# Minibinder replacements against an HNH domain-containing protein

The target was an HNH domain-containing protein from an unclassified Fromanvirus.

Target sequence: MKTCNRCWETKPLSEYHRNKKAKDGLLDQCKECKLAYMAKYHEDNRLELNVKQRLYYERNRDKVVAKQREYAQAHRAEKGAYDRAYKDSRRQSDPLAFRIYAGRKRARLAGASVEDFDSLDLELYWLCNGISAARCYYTGELLGPDFHLDHKTPLSRGGAHTLDNLVPCSPFANVGKKDRTEPEYREFLRARARQAR

Starting binder: EFFYFNLFLKPKGKELYKVGMEIYNEIKETIPKSDEELQEILDEAYERFSEIFGPDEREPLEQFMEAFEKLMYRLYERLKRR

Folding the sequences together gives this model.
């Protein structure tokens, strides 16, 4: 627990952004106050900040690129090791690509519409639409390696194998959803929540 | 962090996806020859995305760009292997 120095409420540590320079590694104001402050600051300074930022970047492009290169060179071994480990994990297992392939085959057998895309296309679509690749679309629980790729409108209900119909899903939610559409399943979950204490 | 990310991005998805696909396709077509060339493309992308988010959504913009850059680097590394 940490007390916010702006609203003076005591909140869980998860309500504070990291701050490497702070003694406890956290900002002294909570995420909510930080968001309100940033919104106010940006509104109060909107035109000036946009103009200054564009002018600074335009006038200092070579300097900014040189500083980025200097930073990258200083950390090249660490960045390279991280990138290699990440790539090795992907190379050994690309479970999203496998699930897309399997779902595409099922969709074709069911006579459903099929869109041509790969795992990077789907991850980009999710990113741009605020869908977390790390969490179950329906329950919000963190996903493990046993995650499922779900057709929101099931193939048996006329759904398509398309970017806008695919979401990451936990095994629990996948089994519980059965052949329901997303609205039907969310109503089922709401009804279950009302019955729970 | 991630909660705010989802909350602020959903209304912008169509615009973000359009720009994101344009950058994605540019990288596929040009196949940058160095990290510096890729970063130049991503710097221009930052400017385009900043216009979509508006001035009061800077934190969601930075989180989006961090994730977007990671995806573009994965694309770039895949292209270099060919």

All structures and outcomes were computed by structure prediction, and none was measured in an assay.

## Binder helices 1 and 3 at the target's L124–C128 surface

The first design made the binder replacements L16Y+R58Q. L16, in helix 1, lay against target C128, while R58, in helix 3, had no consistent partner. The variant was predicted to bind about as well as the starting binder, which remained the incumbent. The pose shifted, but Y16 still met target C128, suggesting room for a ring there.

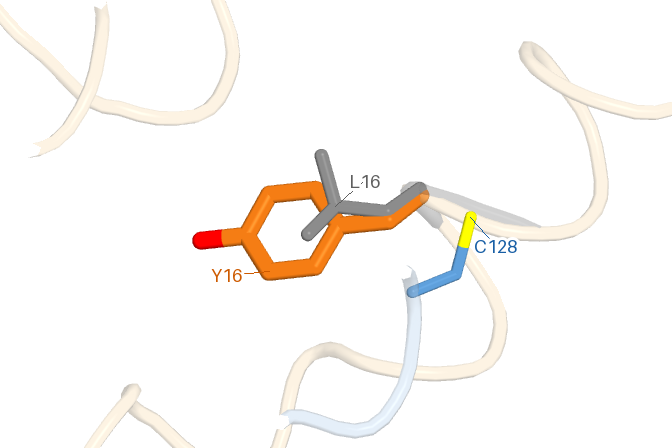
L16Y beside target C128, with the old side chain gray, the new one orange and target residues blue. Throughout, dashed lines are the polar contacts of just the one model drawn; the text goes by what most predictions agree on, which may be fewer bonds.

In E47D+R58I+L71A, only L71 of helix 3 had an interface role, resting on target E123, L124 and L127. Against the incumbent, computed binding was far worse. No reliable pose emerged. Alanine probably left a gap over the target's leucines, although the other replacements may have contributed.

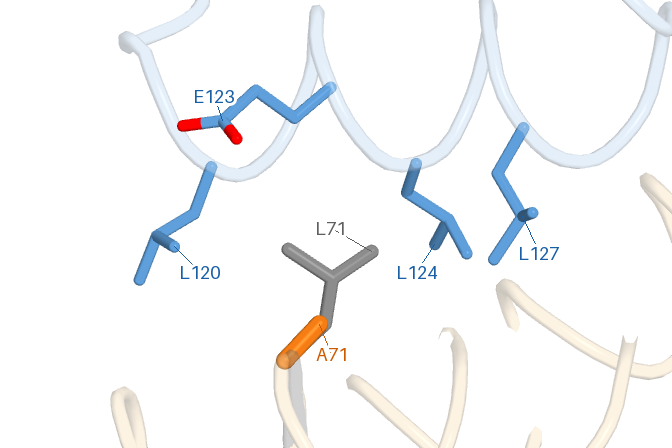
L71A with target L120, E123, L124 and L127.

E59R+F64G changed two helix 3 residues: E59, which had no lasting contact, and F64, which covered target L127 and C128. The prediction was a large reduction in binding. The complex could not be placed with confidence. Glycine removes the ring and tends to destabilize helices, a plausible cause, though the charge reversal was not tested separately.

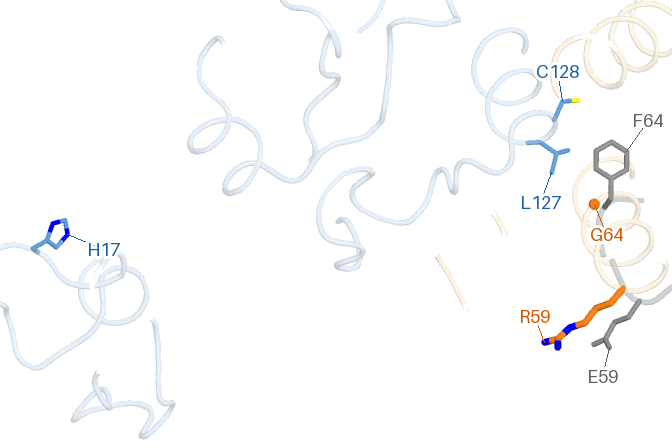
F64G and E59R with target H17, L127 and C128.

Y17M+A67V altered Y17 in helix 1, which touched target Y125 and C128, and A67 in helix 3, which touched target L127. Predicted binding was enhanced, and this design became the incumbent. Both residues kept their partners in a shifted pose, while binder L71 left target L127. Flexible methionine and bulkier valine may have fitted this nonpolar surface more closely, but their effects could not be separated.

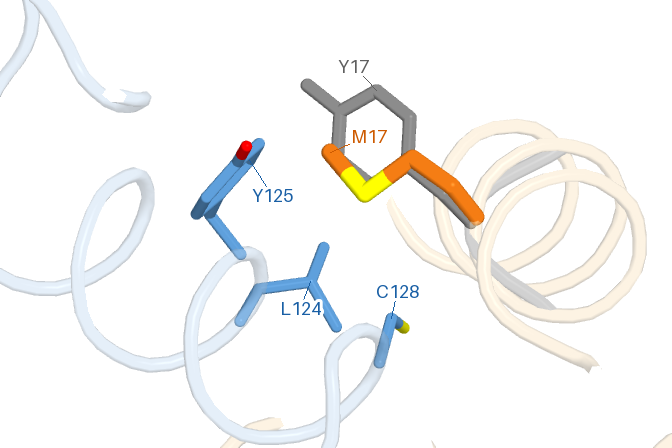
Y17M with target L124, Y125 and C128.

K10A+M21K+Y24M lay along helix 1. K10 grazed target N129 and G130, M21 grazed target L124, and Y24 contacted target L120 and L124 and hydrogen-bonded to target D121. The modelled complex suggested tighter binding, so all three replacements were carried forward. K21 formed a salt bridge with target D121 and lay along target L124, M24 made only light contact, and A10 had no regular partner. Binder M17 also reached target L124, and binder R78 paired with target D94. Lysine plausibly suited this edge by offering both a nonpolar stem and a charged tip.

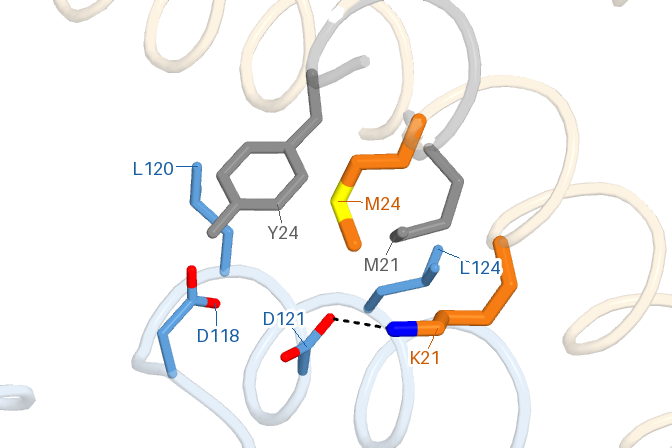
Y24M and M21K with target D118, L120, D121 and L124.

L16H+F64A+F68L replaced the binder's contacts with target C128 (L16), L127 and C128 (F64), and L124 and L127 (F68). This variant was predicted to bind far worse. It gave no dependable pose. As with F64G, losing aromatic bulk probably hollowed out the interface, and the more polar histidine may have added to the cost.

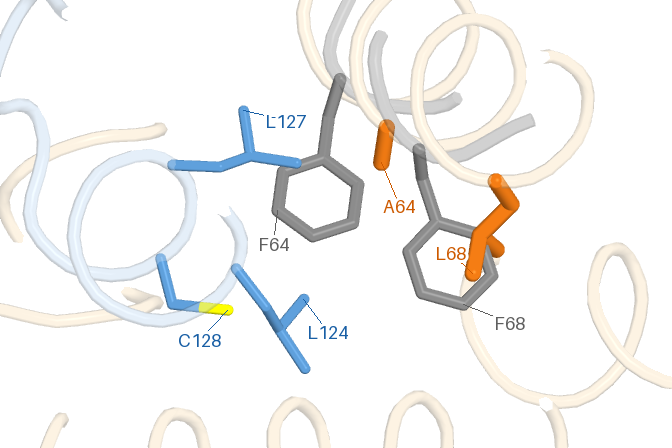
F64A and F68L with target L124, L127 and C128.

F2I+L16F+F68Y revisited L16, on target C128, and F68, on target L124 and L127, together with F2, then without a stable contact. The computed result was equivalent to the incumbent, which was retained. F16 and Y68 kept the same partners, and binder F5 regained an earlier contact with target L127. Large, mostly nonpolar side chains appeared sufficient at both positions.

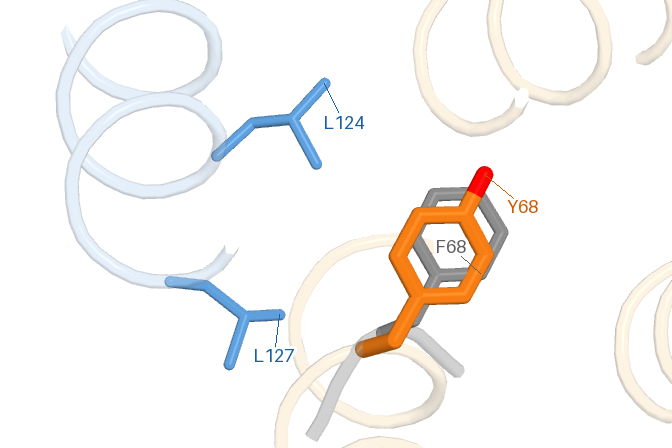
F68Y with target L124 and L127.

## The binder's N terminus and the interface rim

F2Y+R74Q changed the unengaged F2 and, in helix 3, R74, which formed a salt bridge with target E123. The prediction was no appreciable change in binding, and the incumbent stood. Y2 found no partner, and Q74 only brushed target L120 and E123. The salt bridge therefore seemed dispensable, perhaps because water competes for charges at an interface edge.

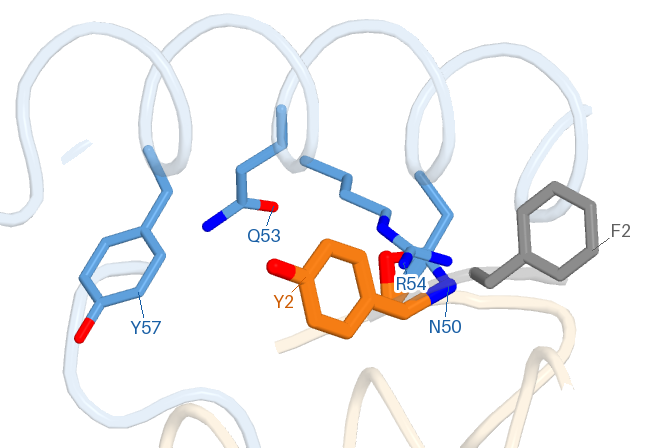
F2Y with target N50, Q53, R54 and Y57.

E1S+K70W involved the N-terminal residue and a helix 3 lysine, neither in regular contact with the target. Modelled binding was essentially unaffected, and the pair was not kept. W70 reached target Y86, K87 and R90, so added contact did not necessarily bring a predicted gain.

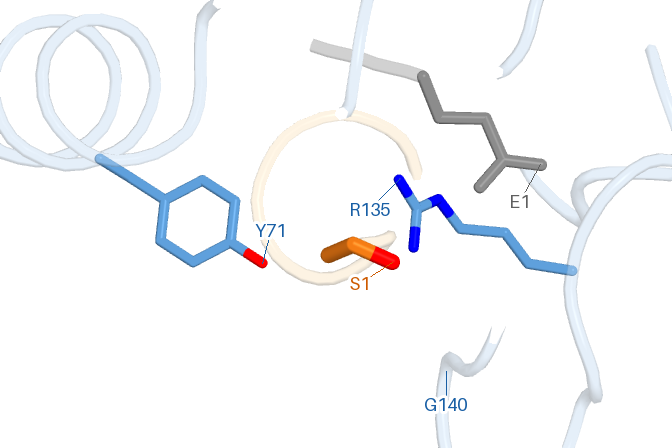
E1S with target Y71, R135 and G140.

In N6A+L71I+R82Q, N6 of helix 1 skimmed target G130, L71 rested on target E123, and the C-terminal R82 was free of the target. The model suggested stronger binding, making this the new incumbent. A6 settled on target G130, and I71 contacted target L120 as well as E123. In the shifted pose, binder F2, L9 and M24 engaged target S132, G130 and L124, respectively. A small residue may have let helix 1 approach the glycine-containing loop while isoleucine preserved bulk in helix 3, but neither was tested alone.

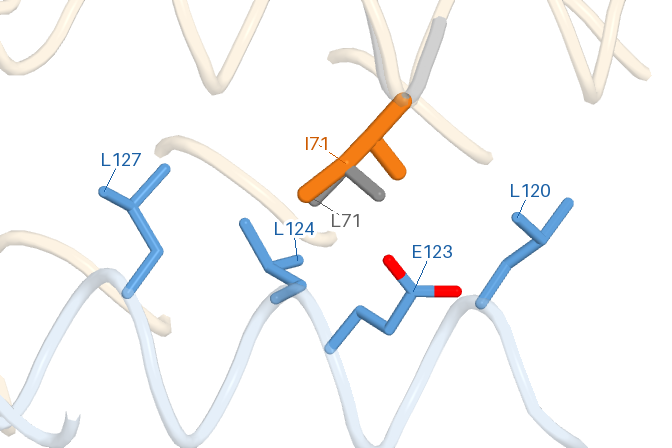
L71I with target L120, E123, L124 and L127.

F3E+L9I changed helix 1 where F3 met target R46 and L9 met target G130. The variant was predicted to bind about equally well and was set aside. E3 stayed against target R46 and hydrogen-bonded to target H42, while I9 spanned target C128, N129 and G130. Position 3 apparently accepted either aromatic or acidic chemistry.

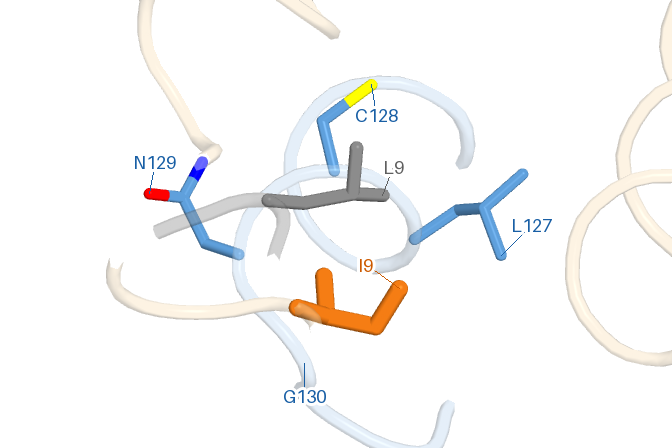
L9I with target L127, C128, N129 and G130.

In E1Y+A10F+E59D, E1 lightly touched target Q53, A10 lightly touched target N129, and E59 now lay against target Y57. Computed binding was far poorer than the incumbent's. Y1 had no partner, D59 only grazed target R135, and F10 landed on target L127. Binder A6 and L9 left target G130, and binder F68 left target L127. The new ring at position 10 may have pushed helix 1 off the loop, though the shorter acid at 59 could also have mattered.

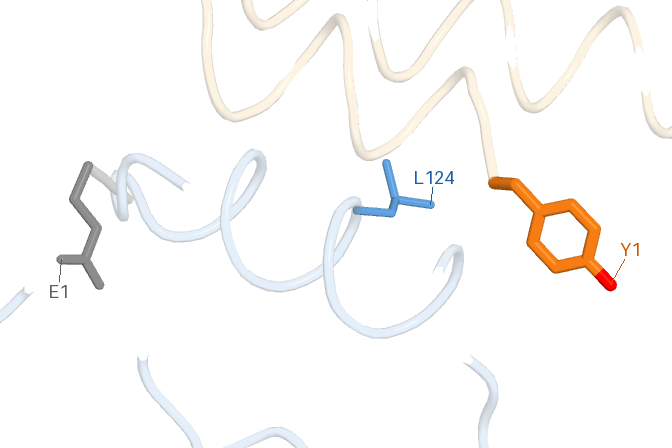
E1Y with target L124.

L9I+D35E+E51P paired a replacement at L9, on target G130, with two in helix 2, which made no sustained target contacts. Little change in binding was predicted, and the incumbent stayed. I9 again spanned target C128 to G130, while E35 and P51 remained unengaged. Leucine and isoleucine thus seemed interchangeable at position 9.

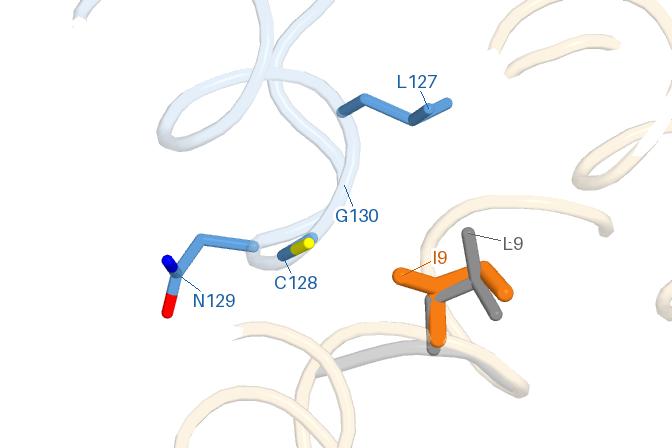
L9I with target L127, C128, N129 and G130.

Y4A+A10G+M17S affected helix 1, where Y4 skirted target N50 and Q53, A10 skirted target N129, and M17 covered target L124, Y125 and C128. Predicted binding was diminished, and the design was dropped. A4 and G10 had no partners, S17 hydrogen-bonded to target N129, and binder K21 lost target L124. The hydrogen bond probably could not repay the nonpolar coverage that methionine, or earlier tyrosine, had supplied.

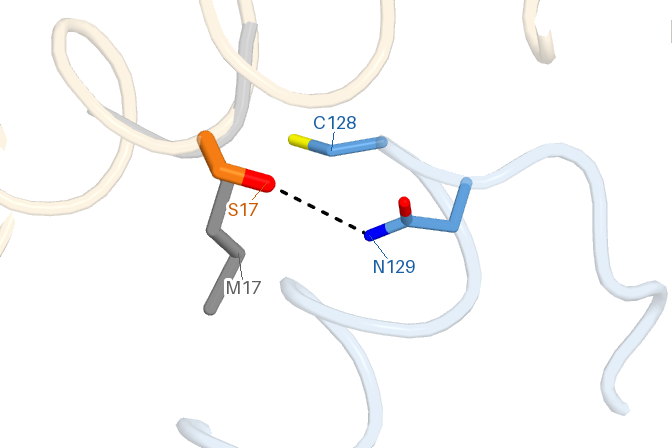
M17S with target C128 and N129.

In F2T+E59V+E77Y, F2 contacted target S132 and R135, E59 contacted target Y57, and E77 of helix 3 just reached target K87. The model suggested much looser binding. No trustworthy pose was found, leaving the cause unclear. Position 2 had tolerated replacement before it engaged the target, whereas every design altering E59 had fared much worse, always alongside other changes.

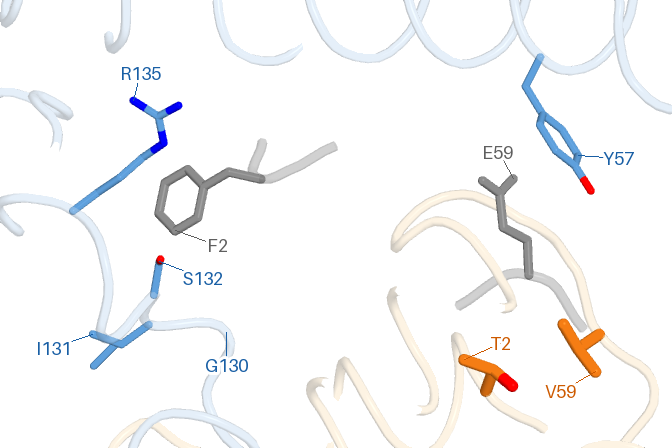
F2T and E59V with target Y57, G130, I131, S132 and R135.

## The end of helix 3 near target D118 and L120

G13L+L75W+R78K changed G13 in helix 1, which lay close to target C128 and N129, and L75 and R78, which both rested on target L120. R78 also formed a salt bridge with target D118. The variant was predicted to bind far worse. L13 pressed on target C128 and N129, W75 stayed on target L120, and K78 paired with target D94 instead. Binder I71 and R74 lost target L120, and binder L9 lost target G130, suggesting that added bulk had pried the helices away.

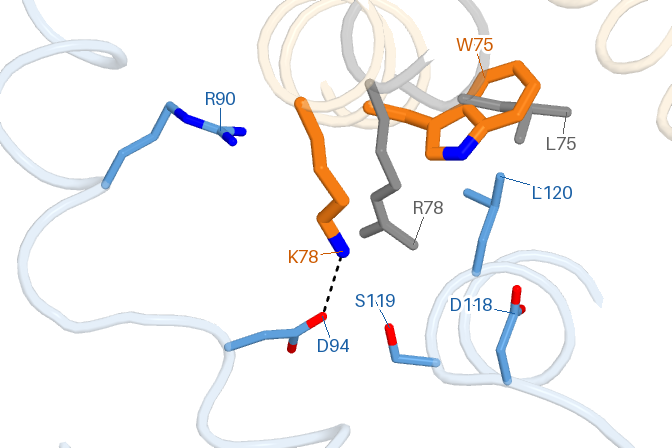
R78K and L75W with target R90, D94, D118, S119 and L120.

In F3Y+G13A+R74N, F3 touched target R46, G13 bordered target C128 and N129, and R74 lay on target L120 while pairing with target E123. Computed binding was comparable to that of the incumbent, which was kept. Y3 disengaged, A13 met target N129, and N74 retained target L120. A methyl group apparently fitted at position 13, and the salt bridge from position 74 again seemed optional.

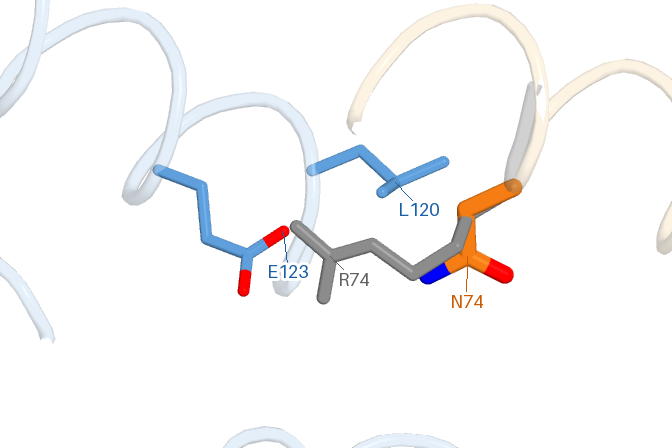
R74N with target L120 and E123.

K70P+L75F+R78L replaced the unengaged K70, L75 on target L120, and R78 on target L120 and D118. The prediction was a steep fall in binding. F75 kept target L120, but L78 scarcely reached it and could form no salt bridge, while binder I71 and M24 lost target L120 and L124, respectively. A proline within helix 3, crowding by the ring and the missing charge were all plausible causes.

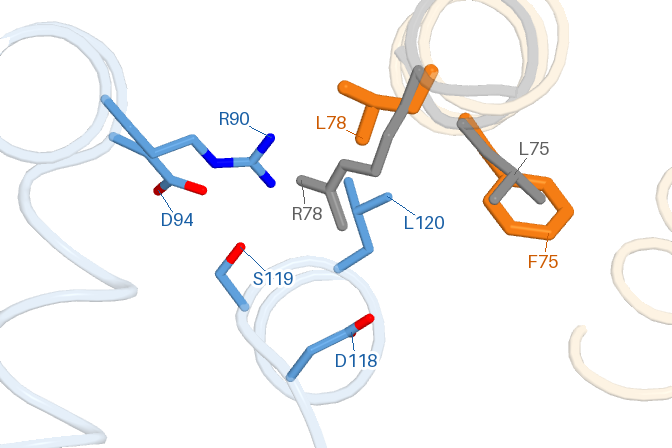
R78L and L75F with target R90, D94, D118, S119 and L120.

## The complete interface

The best design carried N6A+K10A+Y17M+M21K+Y24M+A67V+L71I+R82Q. It was predicted to bind far better than the starting binder, with a confidently modelled interface.

Final binder: EFFYFALFLAPKGKELMKVGKEIMNEIKETIPKSDEELQEILDEAYERFSEIFGPDEREPLEQFMEVFEKIMYRLYERLKRQ

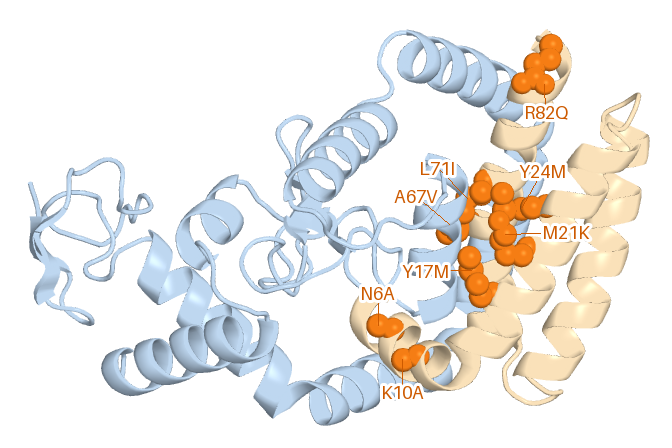
The final complex, with the target pale blue, the binder pale orange and side chains that differ from the start as orange spheres.

The predictions favored nonpolar coverage of the target helix bearing L120, L124, L127 and C128. On the binder, this meant aromatic rings at 64 and 68, leucine or an aromatic residue at 16, methionine at 17 and 24, and branched aliphatic residues at 67, 71 and 75. Small residues at binder positions 6, 10 and 13, with leucine or isoleucine at 9, suited the target's turn around N129 and G130. At the edges, the favored design paired binder K21 with target D121 and binder R78 with target D118, and kept binder F2 and E59, while positions 3 and 74 were permissive.

The predictions argued against shrinking binder residues 17, 64 or 71, placing large side chains at 10 or 13, enlarging 75, or putting proline within helix 3. Because replacements were always made in groups, these preferences remain inferences rather than isolated effects.